# Nanobody substitutions against a Schistocephalus solidus protein

Target, von Willebrand factor A domain-containing protein 5A (possibly a single domain): MDVAGNEETPKDILVSVAELQNLKGFWKLEAKLAALLDCQLDKLISSKPKKPTELEDAVWATALVVAFLKTKFADRRLEWQLMAKKAQAWLAGRLTAESSVDEVINEAAAVLVATSGPMKQKK

Starting nanobody: EVQLVESGGGVVQPGGSLRLSCAASGSIRKNSVFAWYRQAPGKQRELVALITSSSRTHSADSVKGRFTISRVNAKDTVYLQMNSLRPEDTALYYCYMFRWLSIDAEQYWGQGTLVTVSS

The predicted pose of the binder on its target:
Amino acid sequence: MDVAGNEETPKDILVSVAELQNLKGFWKLEAKLAALLDCQLDKLISSKPKKPTELEDAVWATALVVAFLKTKFADRRLEWQLMAKKAQAWLAGRLTAESSVDEVINEAAAVLVATSGPMKQKK
Amino acid sequence: EVQLVESGGGVVQPGGSLRLSCAASGSIRKNSVFAWYRQAPGKQRELVALITSSSRTHSADSVKGRFTISRVNAKDTVYLQMNSLRPEDTALYYCYMFRWLSIDAEQYWGQGTLVTVSS
């Protein structure tokens, strides 16, 4: 421990999210992620679309993270855009169409808005 | 540049029904999400229901089974069918829309339409 002290600086949430990203570009639907999104895991699980076809947990978790980044951290886009690009590429490989990727992220954004209120005003 | 105009509010007796409309003027893009919020006197604004571009819906527990949100994309209009109305449903009802953009998201609010449920 040096003279600069032993004070702990809270870890940047974007760093924490990036550390949980799988090398292929996805996230797991798990308690660690739910805590970072400031949501209860049970609520994230129950919000997963089940029709017409039930989504994979990793697909839903990944959509939730991309939606979270775009809705909560729009002012820091340069710091997370590569992480999101990798995530969206992974989603495209798991889904059959580009509009399906946008649709799944849109569904996830709706959950975040419903849980945490309307998007914050940037103006 | 979307404008949201609500209509259909009014005075109704308990047990009655109303249908609220929210007309969106301007260009509506894919990936829009619409919601109805309400604010009763002395209370915070709360979500009533929302509908995604794929027509998946979510409703608040307090209105589940009584209120139905729907959309007609060809008319850029969202509806809230309100059945079995109660005095506690009295509030100013707001249409809210946000849409997904490649860089950022946009959001818009209507001015609100008043619903009064009283004997």

The site combines a helical surface, including target K70 and I105 to A114, with loops around target P49 and P118 to K122. Numbering is sequential along each chain and follows no antibody scheme. Every structure and every verdict on binding comes from computation rather than measurement.

Each round makes substitutions in the baseline, the best nanobody so far.

## Round 1: H58F and A105M

What follows from putting hydrophobic side chains at these CDR2 and CDR3 positions?

Prediction: The pair stabilizes the complex and enters the baseline. Binder H58 has no consistent contact, whereas F58 rests on target V111 and A114. M105 keeps alanine's contact with target M119 and adds A109. Both plausibly bury more nonpolar surface, though their contributions cannot be separated.

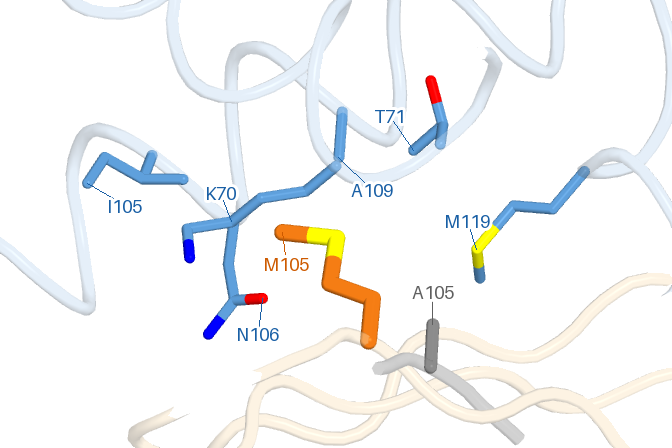
A105M near target A109 and M119, with the old side chain gray, the new one orange and target residues blue. Only one of the repeated predictions is pictured each time, with dashes for its possible hydrogen bonds; a bond that most other predictions lack is treated as absent in the text.

## Round 2: R56N

What happens when CDR2 trades arginine for a neutral amide?

Prediction: Stability is essentially unchanged, so R56 stays. Arginine forms a salt bridge with target E107 and a hydrogen bond to the S47 backbone. Asparagine hydrogen-bonds to target E107 and the K51 backbone and touches P49, which apparently compensates.

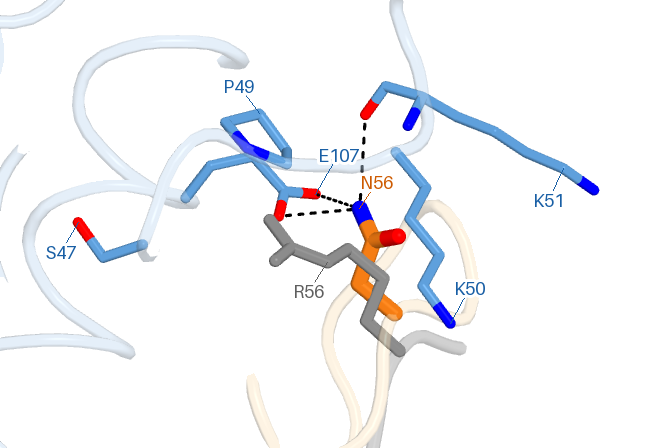
R56N near target S47, P49, K51 and E107.

## Round 3: F98H and D104W

How does CDR3 take a histidine and a tryptophan?

Prediction: They sharply destabilize the complex and are dropped. Binder F98 lies against target A109, A110, V113 and M119, while D104 only grazes K70 in this model. The variant has no reliable docked structure. Polar histidine may suit that nonpolar patch poorly, but tryptophan's bulk could also be responsible.

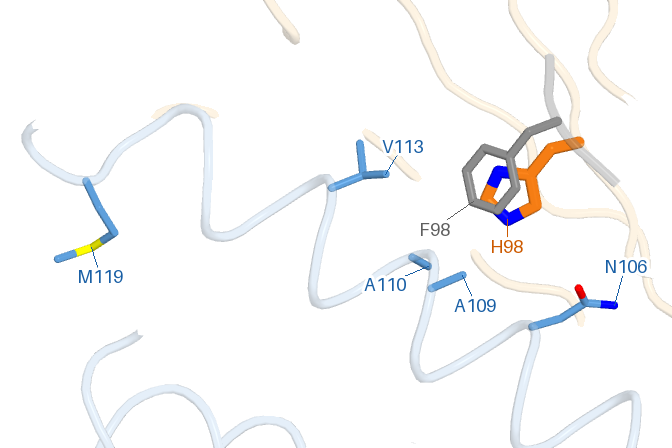
F98H with target A109, A110, V113 and M119.

## Round 4: S54L and S102G

What comes of replacing serines in CDR2 and CDR3?

Prediction: The complex is stabilized, and both substitutions carry forward. Binder S54 hydrogen-bonds to target E107; L54 does so through its backbone and also lies along E103 and E107, probably against their hydrocarbon stems. G102 stays at the edge of contact, while binder W100 gains a backbone bond to target N106. Either substitution could account for the gain.

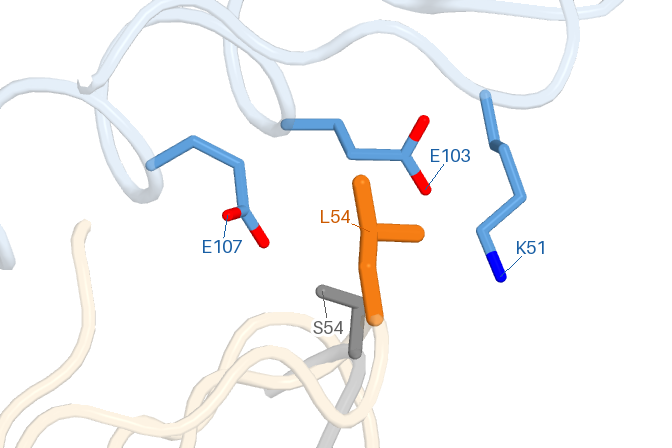
S54L near target E103 and E107.

## Round 5: R99I

Does the charge at this CDR3 position matter?

Prediction: The effect is negligible, and the baseline stands. Both side chains merely brush target N106. Binder Y96 loses its bond to the target M119 backbone without evident cost.

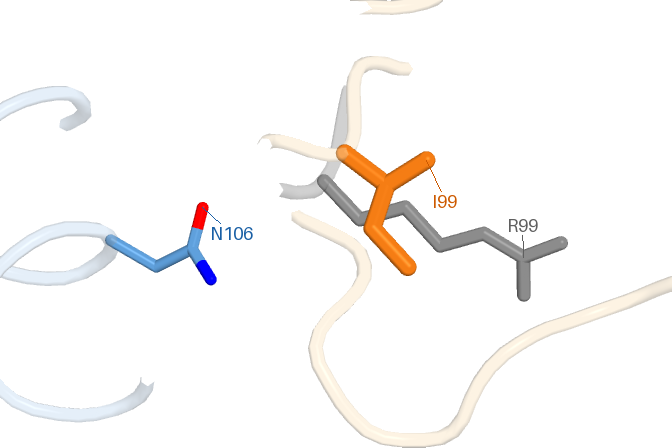
R99I beside target N106.

## Round 6: T52N and F58L

How do two chemically modest CDR2 substitutions fare?

Prediction: The pair greatly destabilizes the complex and is discarded. Binder T52 touches and hydrogen-bonds to target E107, and F58 covers V111. The variant cannot be placed with confidence, so its contacts offer no explanation. Side-chain shape may matter at either position or both.

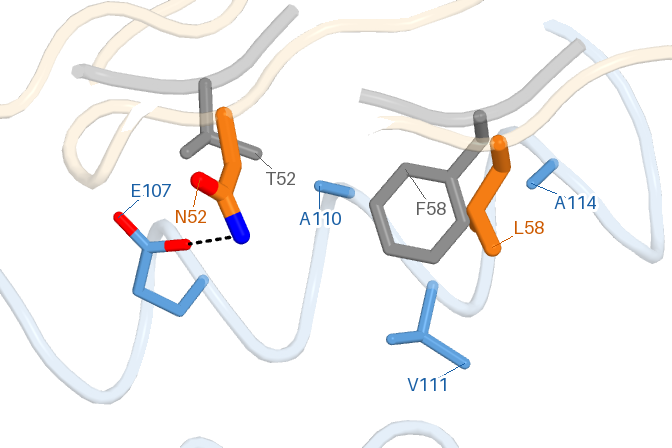
T52N and F58L with target E107, A110, V111 and A114.

## Round 7: N31I

What does a branched hydrophobic residue do in CDR1?

Prediction: Stability holds about level, and N31 remains. Asparagine skims target D102, E103 and N106, whereas isoleucine settles against E103. Binder K30 also gains a salt bridge with target E103, yet the added contacts bring no clear benefit.

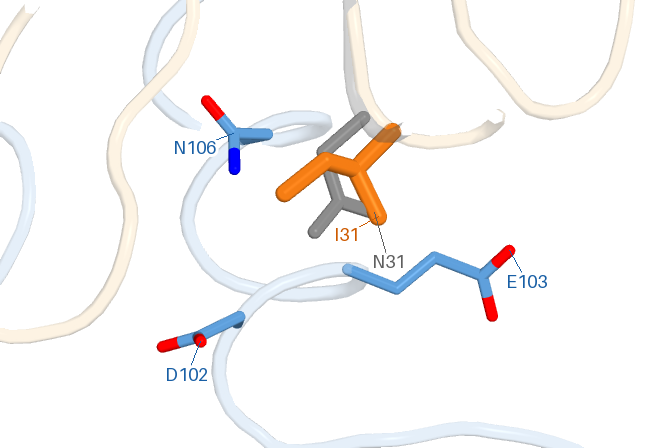
N31I near target D102, E103 and N106.

## Round 8: R56M and D104Q

What if CDR2 and CDR3 each lose a charge?

Prediction: This destabilizes the complex, and neither substitution is kept. M56 still touches target P49 but gives up arginine's bonds to S47 and E107. Q104 loses aspartate's salt bridge with target K122. Unlike asparagine in round 2, methionine supplies no replacement hydrogen bonds, although either position could explain the decline.

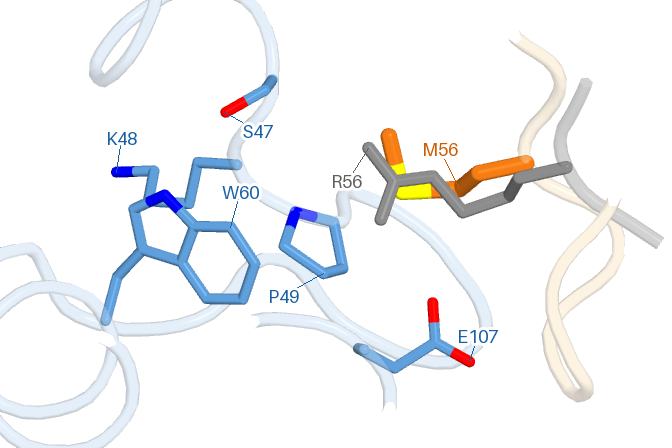
R56M near target S47, P49 and E107.

## Round 9: L54R and I103L

What results from a new CDR2 charge and a CDR3 isomer swap?

Prediction: Little changes overall, leaving the baseline in place. R54 retains leucine's contacts and adds a salt bridge with target E103 and hydrogen bonds to S99 and the K51 backbone. L103 meets target R77 as isoleucine does. The cost of removing water from arginine may offset its new bonds.

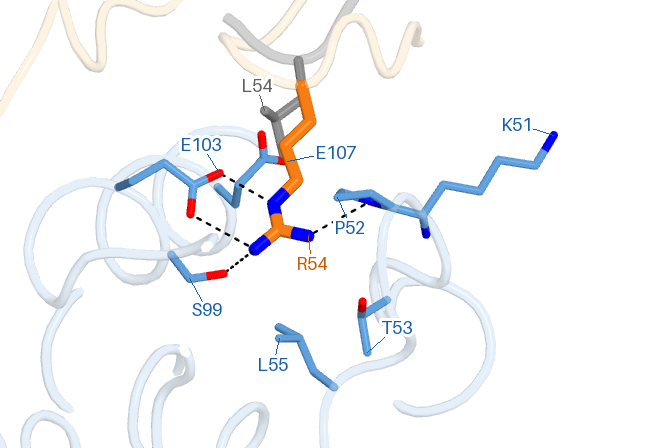
L54R near target K51, S99, E103 and E107.

## Round 10: N31E and I103Y

How do an acid in CDR1 and a tyrosine in CDR3 perform together?

Prediction: They leave stability much as it is and are set aside. E31 lies against target D102 and E103, both acidic. Y103 extends beyond isoleucine's partner, target R77, to K70 and W80, and hydrogen-bonds to Q88 and the Q81 backbone. Charge repulsion might cancel a tyrosine gain, or both substitutions might be neutral.

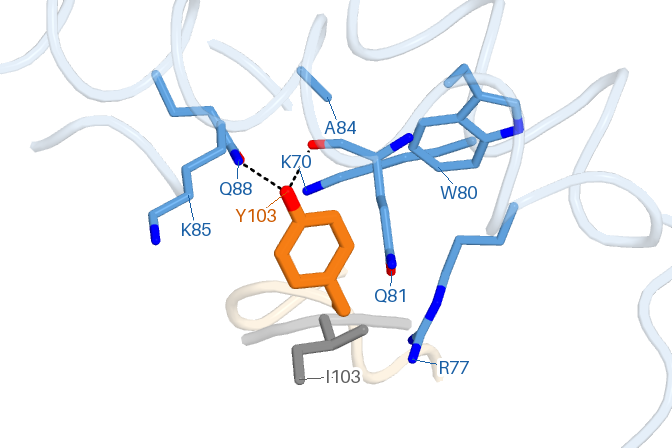
I103Y near target K70, R77, W80, Q81 and Q88.

## Round 11: Q107M

What happens when this CDR3 amide becomes a thioether?

Prediction: No appreciable shift results, so Q107 stays. Glutamine hydrogen-bonds to the backbone of target M119 and K120. Methionine instead lies along target M119 to Q121, seemingly an even trade.

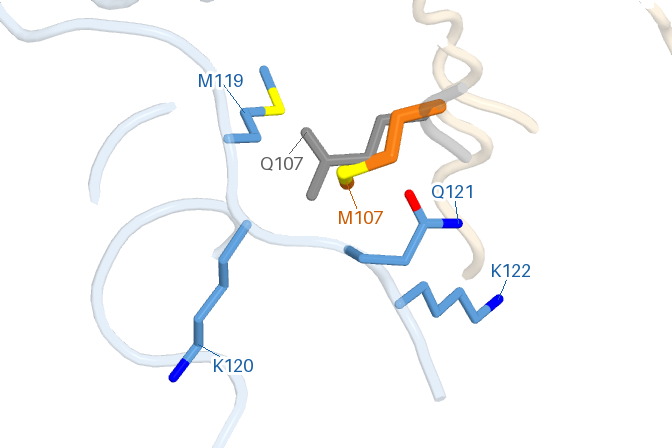
Q107M beside target M119 to K122.

## Round 12: Q107F

Does an aromatic ring behave differently there?

Prediction: The complex is about as stable as the baseline, which is retained. Phenylalanine also exchanges glutamine's hydrogen bonds for contact with target M119 to Q121, suggesting that this loop accepts varied neighbors.

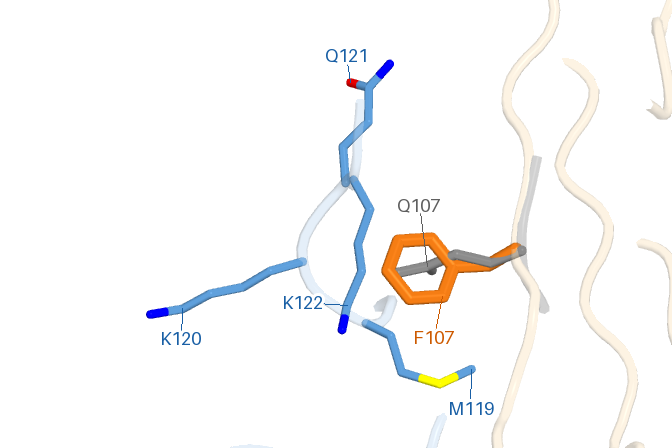
Q107F beside target M119 to K122.

## Round 13: W100D

What follows when a CDR3 tryptophan becomes a small acid?

Prediction: W100D stabilizes the complex and joins the baseline. Tryptophan touches target K70, D102 and N106. Aspartate keeps the backbone bond to target N106, reaches I105 and forms a salt bridge with K70. Binder N31 also gains a hydrogen bond to target D102. Pairing with the lysine's charge, helped by these adjustments, probably outweighs the lost ring.

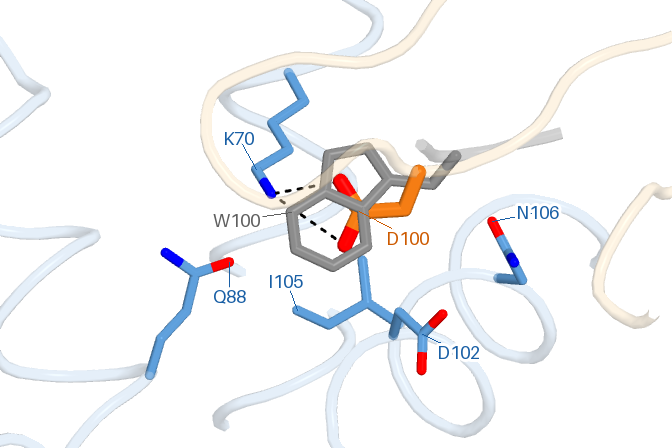
W100D near target K70, D102, I105 and N106.

## Round 14: N31F

How does CDR1 respond to phenylalanine?

Prediction: The substitution destabilizes the complex and is dropped. Binder N31 now bonds to target D102 and, through its backbone, N106, whereas F31 makes no lasting contact. Isoleucine and glutamate both touch the target in earlier rounds, so the ring may fit poorly, or this position may matter more after W100D.

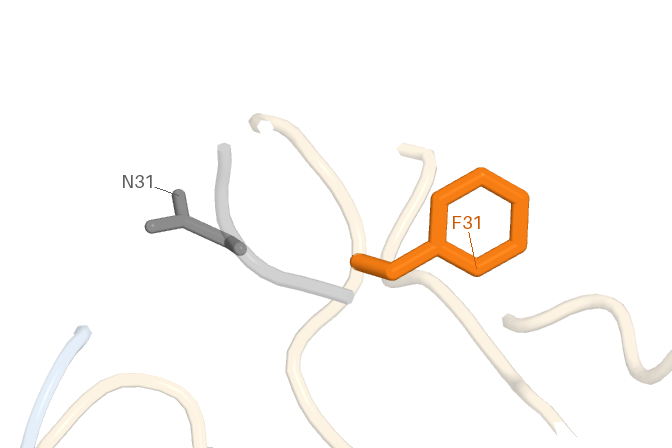
N31F, with the old binder laid onto the new pose and no target residue close enough to draw.

## Round 15: Q107Y

What does a ring bearing a hydroxyl do at this CDR3 position?

Prediction: Stability scarcely moves, and glutamine remains. Tyrosine spans target M119 to K122 and bonds to the K120 and Q121 backbone, where glutamine bonds to M119, K120 and Q121. Wider coverage of this loop again appears to add little.

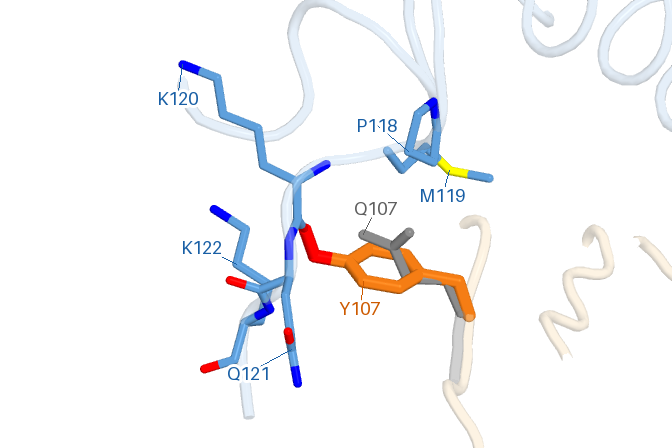
Q107Y beside target P118 to K122.

## Round 16: L50Q and L54I

What is the effect of replacing two CDR2 leucines?

Prediction: The pair is roughly neutral and is not adopted. Q50 loses leucine's contact with target V113 but hydrogen-bonds to the A110 backbone. I54 still lies on target E103 and E107, without the backbone bond. Gains and losses may balance.

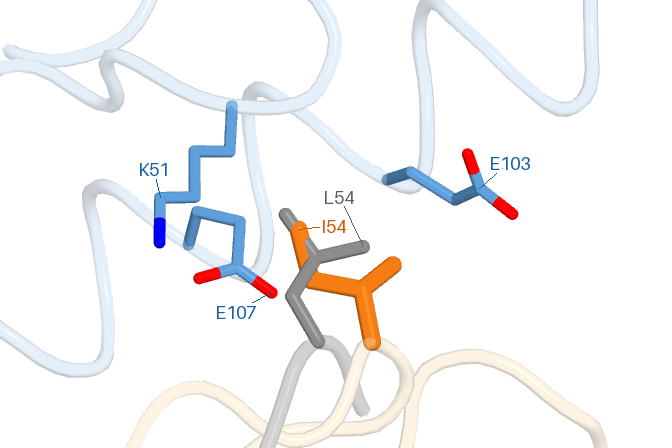
L54I near target K51, E103 and E107.

## Round 17: S53G

What comes of removing a CDR2 side chain altogether?

Prediction: The complex is stabilized, making G53 part of the baseline. Serine has only marginal contact with target E103 and E107, and glycine only with E107. Binder N31 gains a hydrogen bond to target N106. Glycine may let the loops settle better, but the local contacts do not explain the gain.

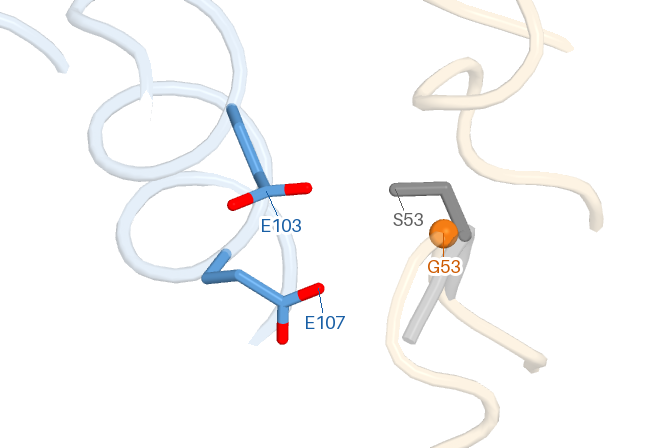
S53G near target E103 and E107.

## Round 18: R56Y and G102S

How do a CDR2 tyrosine and a restored CDR3 serine fare?

Prediction: Together they destabilize the complex, so the baseline holds. Y56 bonds to the target K50 and K51 backbone but loses arginine's links to S47 and E107. S102 keeps glycine's backbone bond to target K70 and loses the one to Q88. Binder D100 also sits close to the like-charged target D102. Any of these could contribute.

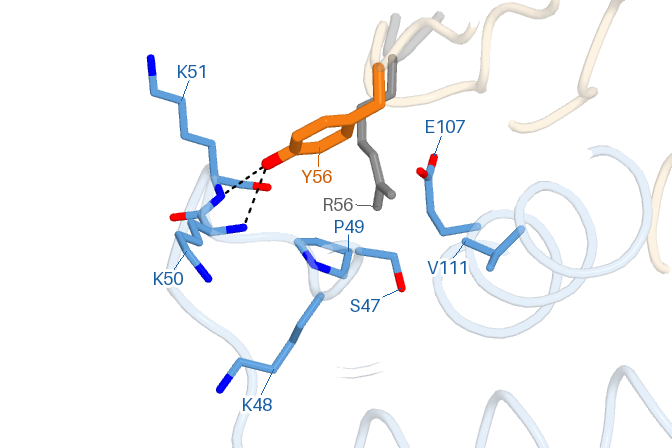
R56Y near target S47, P49, K50, K51 and E107.

## The resulting design

The best design overall carries S53G, S54L, H58F, W100D, S102G and A105M. It is predicted to form a far more stable complex than the starting nanobody, with a confidently modelled interface.

Final nanobody: EVQLVESGGGVVQPGGSLRLSCAASGSIRKNSVFAWYRQAPGKQRELVALITGLSRTFSADSVKGRFTISRVNAKDTVYLQMNSLRPEDTALYYCYMFRDLGIDMEQYWGQGTLVTVSS

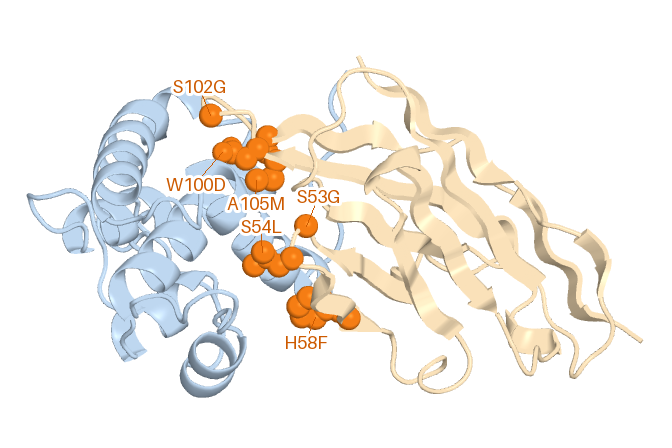
The final complex, with the target pale blue, the binder pale orange and side chains that differ from the start as orange spheres.

## What this target wants

The predictions favor hydrophobic cover for target A109, A110, V111, V113, A114 and M119, supplied chiefly by binder F58, F98 and M105. Binder Y37, Y96 and W109 surround target P118.

Around that core, they favor matched polar partners: binder D100 for target K70, D104 for K122, N31 for D102 and N106, and T52 for E107. Position 56 fares best with a side chain that also bonds to target E107, whether arginine or asparagine. Glycine is favored at binder 53, as is the combination of L54 and G102. Binder positions 99, 103 and 107 tolerate the substitutions tried without gaining from them.

The predictions argue against phenylalanine at binder 31 and most strongly against F98H with D104W and T52N with F58L. R56M with D104Q and R56Y with G102S are also disfavored, though no pair reveals which member is responsible.